Engineer: The surface this antibody Fv covers on an FeS cluster biogenesis domain-containing protein from Acidobacteriota bacterium spans a hydrophobic patch between helix and strands, an acidic loop and the C-terminal tail.

The target sequence is: MKIDLTPDAAEHLKRDLDGRILRIAFTTGCGGSGYRLASASEPLDGDRVIELDGVRVALDEMAASRLDGAVIIYDAEEDGYSLDHPDAVEAAWCG

The starting Fv is: VH: EVQLVQSGAEVKKPGSSVKVSCKASGGTFSNSAISWVRQAPGQGLEWMGGIIGLDGATNYAQKFQGRVTITADESTSTAYMELSSLRSEDTAVYYCARGIHPSYYKPEIKVSWGQGTLVTVSS VL: NFMLTQPHSVSESPGKTVTISCTRSSGSIDPDNIYWYQQRPGSAPTTVIYRDGRRPSGVPDRFSGSIDSSSNSASLTISGLKTEDEADYYCQSVDFSDEYVVFGGGTKLTVL

Predicted complex (target, then binder):
């Protein structure tokens, strides 16, 4: 499983995470299914952890099996981060 | 910074409907999760439902299921809440609030709130 | 289905510290899904704490949030109280199924 960061994402994430992990989880709890991105202090049991340009990324089992070839990108307009991958498009409510 | 501007106050008769608008400026509307929250006089905040800007997916609180309809128009960055079969108990200030869909990571999340729309239901 | 319970009111003198509790009735409290809002009379709510105790830009550092797993509660702590802090405060969380948003009943803070 290979996941990548754009150079912009790596630069900004190092600062924004401040040593925390970026966790990517597959969820069915938002009235549908999709991927969630959040910071975390440590991975959960069963997470696959990878290191990309000094950023630790933890993926749950479902995300790790589905997100091969995904790229984490930085959106300067929102000052935020998303996944660029065909399976990352979501249609579920989540507050 | 995202700003939310709501339509003006309304006075309605029992049995009628009201439709409140919420226009967002700034940010990316498709990433938005817009909630509608009401507050009756002297009471707390009550969540009514919400909509995802990207595809219009909605969820409603059980209390309002069947009476509330939430829609969005991405081209104008505007969400709408329509409440039907109005009763005096529906007299409240109605707020929209904007958060970020959790498929997005933002280091700072600030839920933006509209200014509120007073809806008065009286005979 | 769960409820978030807050004290109806709290009061304290300027310069002191107050803590407002928010107790979840069922299911474990989730620090990644706790928000606190301040609402002054006649105004819309504003965010003072999001997720794991984080503050948005512009919120004074005398506002802090914490979780106590043993009591299944979140707390908003305001130190160095100022008269401008007099407001209603609401906690908010999300159902574990993510079907709906739950607000606490609100706490009126009076600063003497």
């Amino acid at each position: 499983m290979k996941i990548d960061l754009t150079p912009d994402a790596a630069e900004h994430l190092k600062r924004d995470l401040d040593g925390r992990i970026l966790r990517i989880a597959f969820t069915t709890g938002c009235g549908g299914s999709g991927y969630r991105l959040a910071s975390a202090s440590e991975p959960l049991d069963g997470d696959r952890v990878i290191e990309l340009d000094g950023v630790r990324v933890a993926l749950d089992e479902m995300a790790a099996s589905r997100l091969d070839g995904a790229v984490i990108i930085y959106d300067a307009e929102e000052d935020g981060y998303s996944l660029d991958h065909p399976d990352a498009v979501e249609a579920a409510w989540c507050g | 910074e995202v700003q939310l501007v709501q339509s003006g106050a309304e006075v309605k008769k029992p049995g009628s409907s009201v439709k409140v608008s919420c226009k967002a400026s700034g940010g990316t509307f498709s990433n938005s999760a817009i909630s509608w929250v009401r507050q009756a006089p002297g009471q707390g905040l009550e969540w009514m439902g919400g909509i995802i800007g990207l595809d219009g997916a909605t969820n409603y609180a059980q209390k309002f299921q069947g009476r509330v309809t939430i829609t969005a128009d991405e081209s104008t960055s505007t969400a709408y809440m329509e409440l039907s079969s109005l009763r005096s108990e529906d007299t409240a200030v109605y707020y929209c609030a904007r958060g970020i869909h959790p498929s997005y990571y933002k280091p700072e999340i600030k839920v933006s709130w509209g200014q509120g729309t007073l809806v008065t239901v009286s005979s | 289905n769960f409820m978030l319970t807050q004290p109806h009111s709290v009061s304290e003198s300027p310069g002191k510290t107050v803590t407002i509790s928010c107790t979840r009735s069922s299911g474990s409290i989730d620090p990644d899904n706790i928000y606190w809002y301040q609402q002054r009379p006649g105004s819309a709510p504003t965010t003072v704490i999001y997720r794991d105790g984080r503050r948005p830009s512009g919120v004074p550092d005398r506002f802090s949030g914490s979780i106590d797993s043993s009591s299944n509660s979140a707390s908003l702590t305001i130190s160095g109280l100022k008269t401008e802090d007099e407001a209603d405060y609401y906690c908010q969380s999300v159902d574990f199924s993510d079907e709906y948003v739950v607000f606490g009943g609100g706490t009126k803070l009076t600063v003497l």

Analyst: Numbering runs sequentially along each chain. All the structures and binding effects here are computed predictions, not measurements.

Engineer: The first round combines heavy-chain S35R, G50D and I51L. Ser35 has no steady target contact, while Gly50 and Ile51 just graze target Trp93. What happens?

Analyst: The set is predicted to be deleterious, so the start remains the current lead. Arg35 and Asp50 both pack against target Trp93, and Leu51 makes no steady contact. Crowding that ring with charges may be costly, but no single mutation can be blamed.

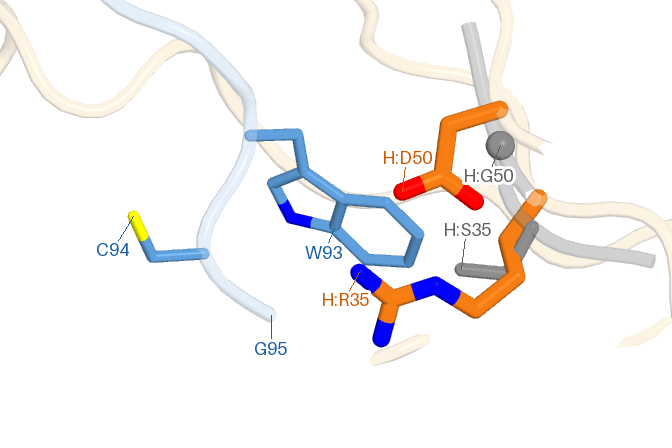
Heavy-chain S35R and G50D beside target Trp93, Cys94 and Gly95, with old side chains gray, new ones orange and target residues blue. Here and below, any dashes link polar atoms that lie close in one sampled model; the discussion ignores those that don't recur across predictions.

Engineer: What about heavy-chain I52T, H101K and P102W? Ile52 rests on target Trp93, His101 brushes target Glu90, and Pro102 shares a backbone hydrogen bond with target Leu37.

Analyst: Together they are predicted to be harmful. Trp102 keeps the bond and adds packing with target Thr27, Cys30, Arg36 and Cys94, but Thr52 and Lys101 only skim Trp93. Losing the isoleucine's hydrophobic contact may outweigh the additions.

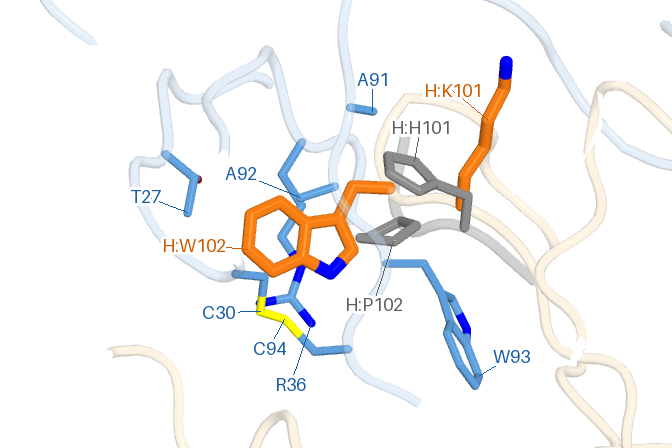
Heavy-chain P102W and H101K near target Thr27, Cys30, Arg36, Trp93 and Cys94.

Engineer: Light-chain D52K reverses a charge in CDR-L2, where Asp52 has no lasting target contact.

Analyst: That is predicted to be severely damaging, and the Fv can no longer be placed reliably. The contacts don't explain it, though a lysine might be repelled by nearby target Arg20.

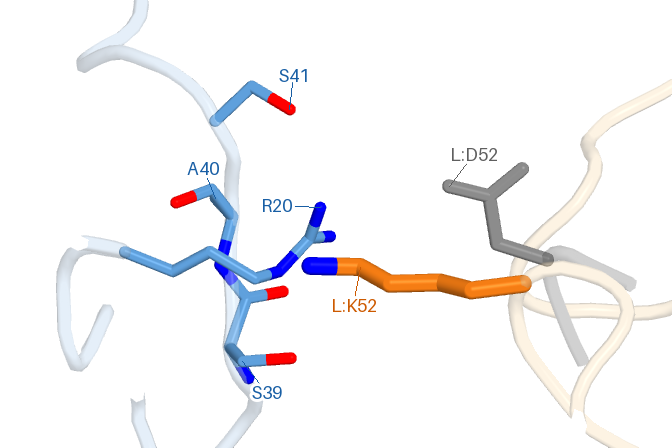
Light-chain D52K, overlaid on the earlier design's pose, with target Arg20, Ser39, Ala40 and Ser41.

Engineer: And heavy-chain Y105R? In CDR-H3, Tyr105 nestles among target Leu13, Leu17, Leu22, Leu37, Ala38, Ser39 and Tyr81, with a backbone hydrogen bond to Tyr81.

Analyst: Arginine is predicted to be strongly deleterious, and no dependable binding pose emerges. This largely hydrophobic pocket probably cannot compensate for burying a charge.

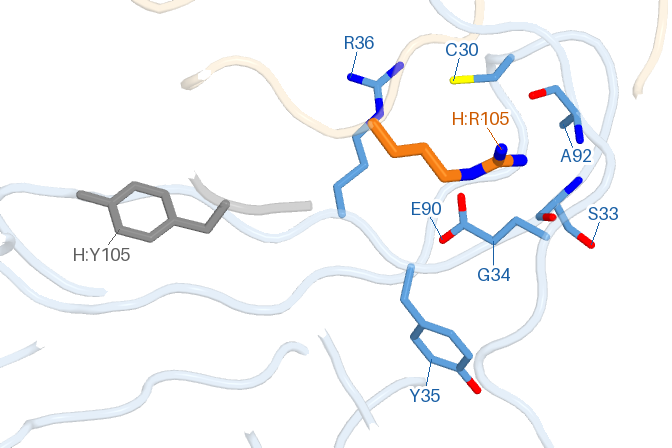
Heavy-chain Y105R, overlaid on the earlier design's pose, with target Cys30, Tyr35, Arg36 and Glu90.

Engineer: Next come heavy-chain I51V and S103H with light-chain E99M. Ile51 grazes target Trp93, Ser103 lightly touches target Tyr35, Leu37, Tyr81, Ser82 and Glu90, and Glu99 has no steady target partner.

Analyst: This round is predicted to be harmful, so the start still leads. The variant's placement is uncertain. Histidine might fit poorly where serine sat, but its effect isn't separated from the others.

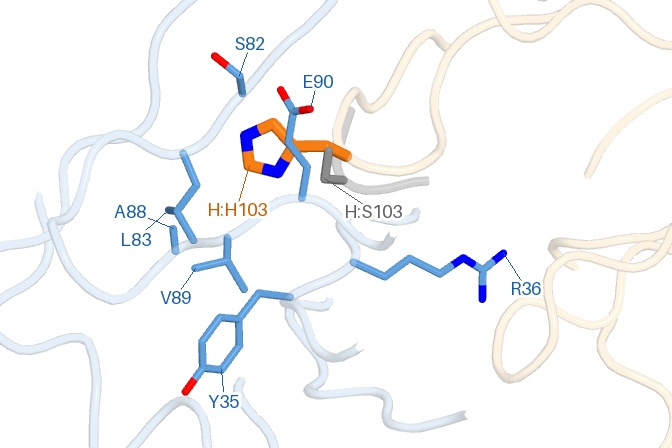
Heavy-chain S103H near target Tyr35, Ser82, Leu83, Ala88 and Glu90.

Engineer: How about heavy-chain I52L with light-chain I34L and E99G? Ile52 contacts target Trp93, while neither light-chain residue steadily touches the target.

Analyst: The combination is predicted to be beneficial and becomes the current lead. Leu52 lies against target Ala91, Ala92 and Trp93, the Gly99 backbone hydrogen-bonds to Trp93, and Leu34 stays out of steady contact. Light-chain Val94 and Val101 now meet target Gly95, and light-chain Phe96 meets target Cys94. Glycine's flexibility may let CDR-L3 settle around the tail, although the credit belongs to the set.

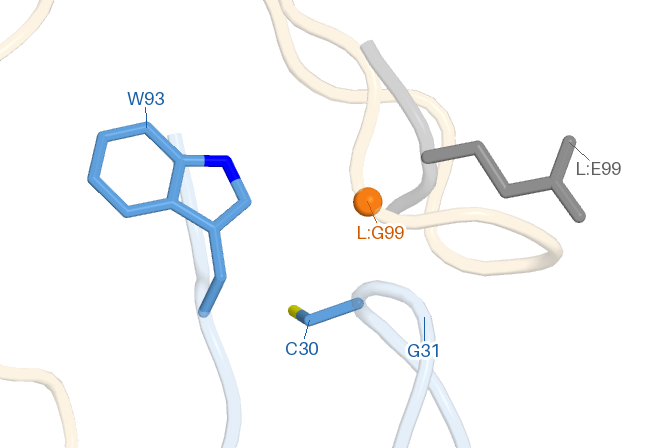
Light-chain E99G beside target Cys30, Gly31 and Trp93.

Engineer: On that new lead, heavy-chain N59Y replaces a CDR-H2 asparagine lying against target Trp93.

Analyst: The mutation is predicted to be deleterious. Tyr59 still touches Trp93, but light-chain Gly99 loses its bond to that residue, light-chain Val101 leaves target Gly95, and heavy-chain Leu52 leaves target Ala92. The larger ring plausibly nudges the tail out of position.

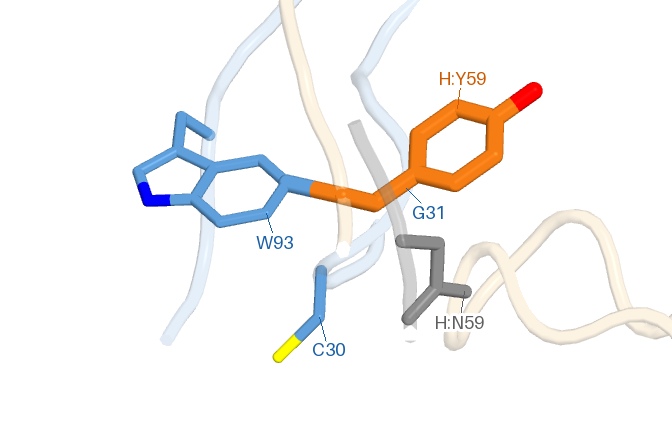
Heavy-chain N59Y with target Cys30, Gly31 and Trp93.

Engineer: Take heavy-chain A33F and Y104L with light-chain S97L. Ala33 sits against target Trp93, and Ser97 skims target Gly31. Tyr104 hydrogen-bonds to target Asp75 and packs with it and with Glu78, Gly80, Tyr81 and Ser82.

Analyst: These are predicted to be highly damaging together, leaving no trustworthy pose. Leucine cannot make the tyrosine's side-chain hydrogen bond, and phenylalanine may crowd target Trp93, but both explanations are tentative.

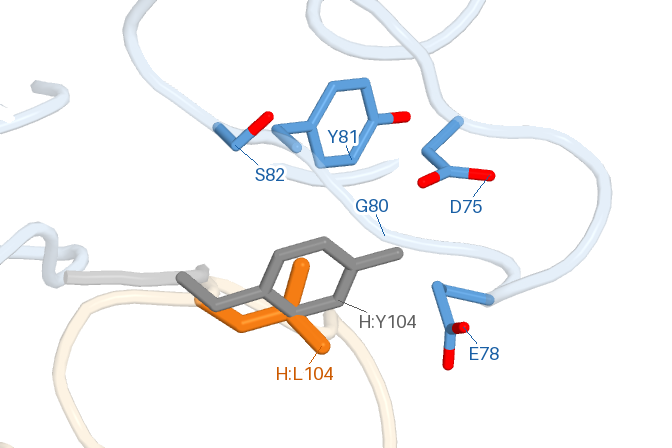
Heavy-chain Y104L among target Asp75, Glu78, Gly80, Tyr81 and Ser82.

Engineer: What of heavy-chain Y104M and Y105F with light-chain F96Y? Tyr104 bonds to target Asp75, and Tyr105 fills the hydrophobic pocket. Phe96 touches target Arg36 and Cys94 and pairs its backbone with Cys30.

Analyst: The trio is predicted to be neutral and isn't carried forward. Phe105 retains the pocket contacts, suggesting the hydroxyl is dispensable there. Met104 loses the hydrogen bond but preserves most of the packing, which may suffice. Tyr96 still holds target Cys30 and Cys94.

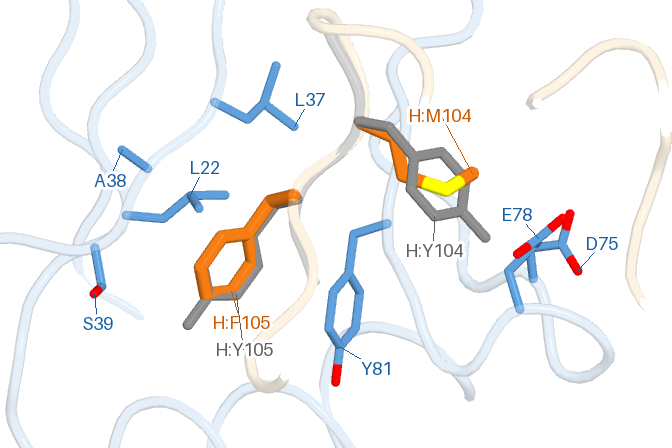
Heavy-chain Y105F and Y104M with target Leu22, Leu37, Asp75, Glu78 and Tyr81.

Engineer: Heavy-chain L52K changes the leucine covering target Ala91, Ala92 and Trp93. How does it fare?

Analyst: It is predicted to be very harmful. Lys52 still touches target Trp93 and bonds to the Ala91 backbone, and light-chain Asp32 gains a salt bridge to target Arg36. However, heavy-chain Trp47 loses target Trp93, and light-chain Val94 and Phe96 lose target Gly95 and Arg36, respectively. A charge here seems to disturb the nonpolar packing around the tail.

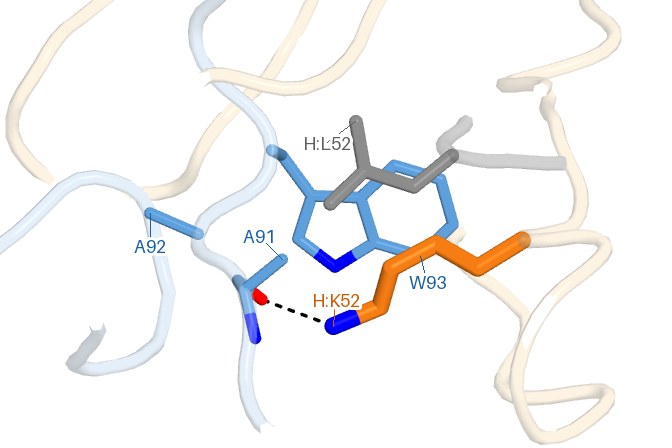
Heavy-chain L52K against target Ala91, Ala92 and Trp93.

Engineer: And heavy-chain S103I? Ser103 makes only glancing contact with target Tyr35, Leu37, Tyr81 and Ser82.

Analyst: Isoleucine is predicted to be tolerated, with no clear gain, so serine stays. Ile103 packs against target Tyr35, Leu83 and Ala88, but heavy-chain Tyr104 loses its bond to target Asp75 and its contact with Gly80 and Tyr81. The gains and losses appear to cancel.

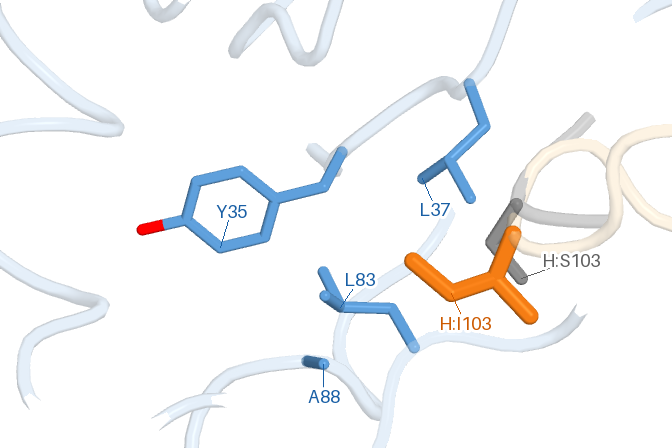
Heavy-chain S103I with target Tyr35, Leu37, Leu83 and Ala88.

Engineer: This round joins heavy-chain G50R to light-chain S97T and D98N. Gly50 brushes target Trp93, Ser97 target Gly31, and Asp98 target Cys30 and Gly31.

Analyst: The set is predicted to be harmless, and the current lead is unchanged. Thr97 forms a backbone hydrogen bond with target Cys30, while Arg50 and Asn98 remain peripheral. Target Trp93 gains heavy-chain Pro102 as a partner but loses heavy-chain Ala33 and Trp47, perhaps making an even trade overall.

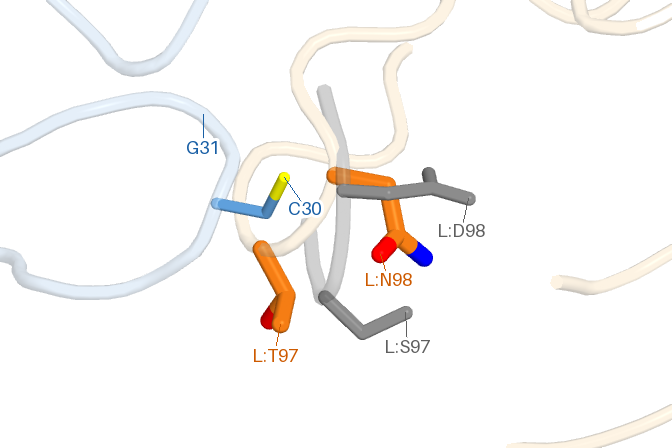
Light-chain S97T and D98N beside target Cys30 and Gly31.

Engineer: Heavy-chain D55N swaps an acid for an amide in CDR-H2, where Asp55 scarcely reaches target Ala91.

Analyst: This is predicted to be advantageous and joins the current lead. Asn55 hydrogen-bonds to the backbone of target Val89 and Ala91, probably because its amide can donate hydrogen bonds where aspartate cannot. Heavy-chain Leu54 also meets target Val89, and heavy-chain Ser103 bonds to target Tyr35, although heavy-chain Lys106 gives up its salt bridge to target Glu78.

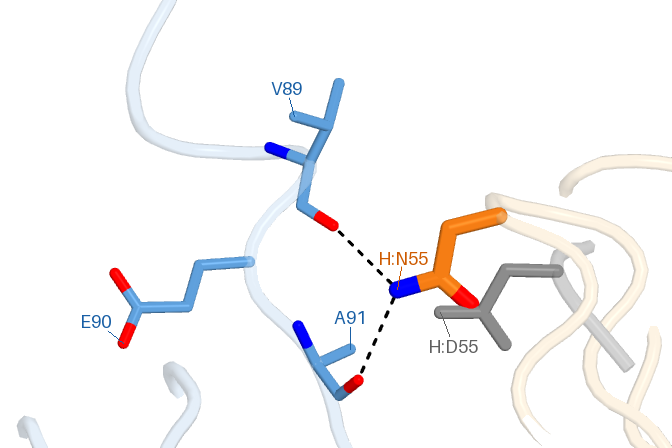
Heavy-chain D55N near target Val89, Glu90 and Ala91.

Engineer: Heavy-chain L52I restores the starting residue, replacing the leucine on target Ala91, Ala92 and Trp93. What follows?

Analyst: The reversal is predicted to be helpful and is kept. Ile52 touches the same residues, while heavy-chain His101 bonds to the backbone of target Ala92 and heavy-chain Pro102 reaches target Cys94. Heavy-chain Ser103 releases its bonds to target Tyr35. The beta-branched shape may seat the tail better, which also suggests the earlier combined gain owes more to its light-chain mutations.

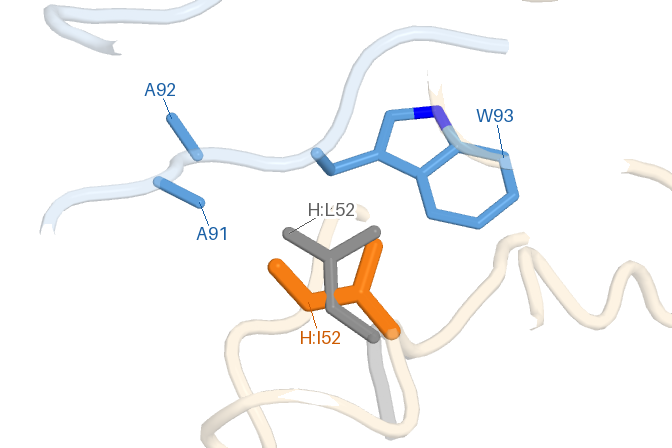
Heavy-chain L52I against target Ala91, Ala92 and Trp93.

Engineer: Consider heavy-chain I52N, L54I and Y104P. Ile52 covers that same stretch, and Leu54 touches target Val89. Tyr104 bonds to target Asp75 and lies along Gly80, Tyr81 and Ser82.

Analyst: The combination is predicted to be strongly deleterious, with no reliable bound arrangement. Proline could distort CDR-H3 and asparagine removes a hydrophobic surface, but their shares can't be separated.

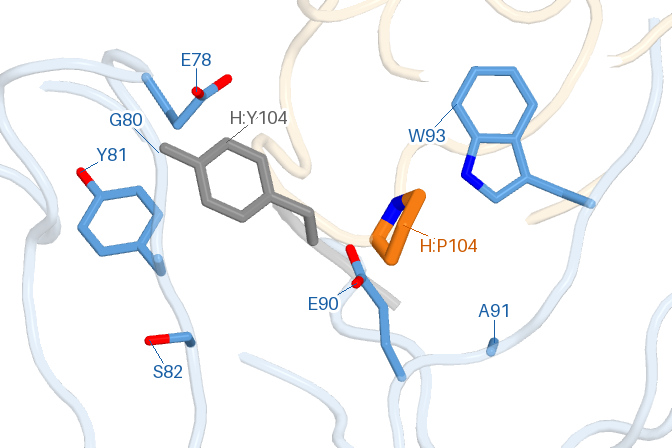
Heavy-chain Y104P with target Glu78, Gly80, Tyr81 and Ser82.

Engineer: And heavy-chain A33K, at the CDR-H1 alanine against target Trp93?

Analyst: Lysine is predicted to be neutral, so alanine stays. Lys33 packs with target Trp93 and Gly95 and hydrogen-bonds to the backbone of Cys94 and Gly95. Those bonds may only repay the cost of taking its charge partly out of water.

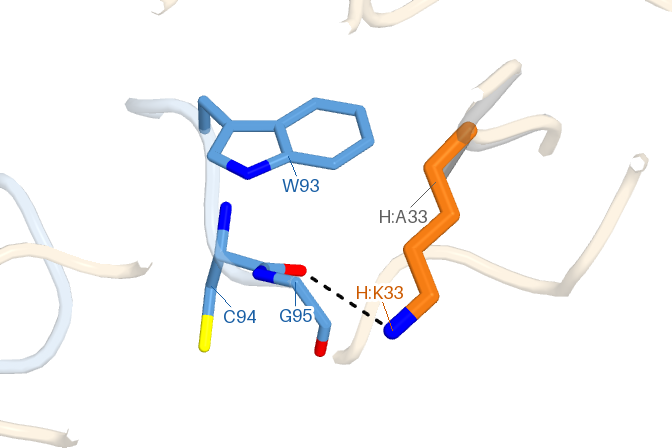
Heavy-chain A33K beside target Trp93, Cys94 and Gly95.

Engineer: Which variant ranks best overall?

Analyst: The one carrying heavy-chain D55N and light-chain I34L and E99G, with heavy-chain Ile52 as at the start. Together these mutations are predicted to be highly beneficial relative to the starting Fv, and the interface is modelled with confidence.

Its sequence is: VH: EVQLVQSGAEVKKPGSSVKVSCKASGGTFSNSAISWVRQAPGQGLEWMGGIIGLNGATNYAQKFQGRVTITADESTSTAYMELSSLRSEDTAVYYCARGIHPSYYKPEIKVSWGQGTLVTVSS VL: NFMLTQPHSVSESPGKTVTISCTRSSGSIDPDNLYWYQQRPGSAPTTVIYRDGRRPSGVPDRFSGSIDSSSNSASLTISGLKTEDEADYYCQSVDFSDGYVVFGGGTKLTVL

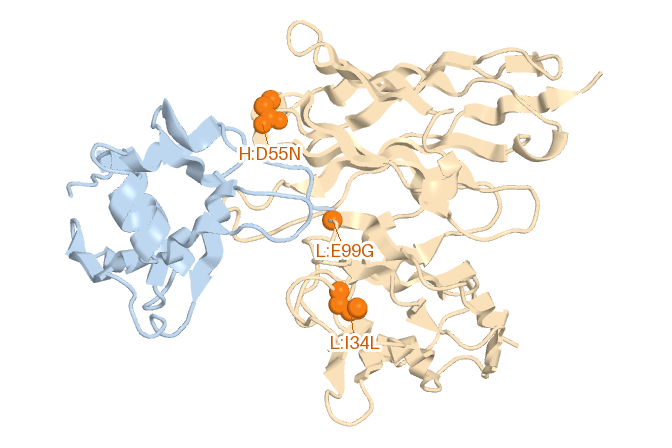
The whole final complex, with the target pale blue, the binder pale orange and side chains that differ from the start as orange spheres.

Engineer: So what does this target want from a binder?

Analyst: The predictions favor an uncharged aromatic at heavy-chain 105 for the leucine-rich pocket. At heavy-chain 104 they favor tyrosine against target Asp75, with methionine tolerated in one combination. Heavy-chain Pro102 supplies a backbone bond to target Leu37, and heavy-chain Arg98 a salt bridge to target Glu78.

They also favor holding the tail around target Trp93 with both chains: hydrophobic isoleucine at heavy-chain 52, a neutral hydrogen-bond donor at heavy-chain 55, and probably glycine at light-chain 99, whose effect is never isolated.

They disfavor positive charge at heavy-chain 52 or 105 and at light-chain 52, and tyrosine at heavy-chain 59. Leucine and proline at heavy-chain 104 are suspect, though seen only in combinations. Above all, they caution against adding contacts at the expense of the packing around the target's tail.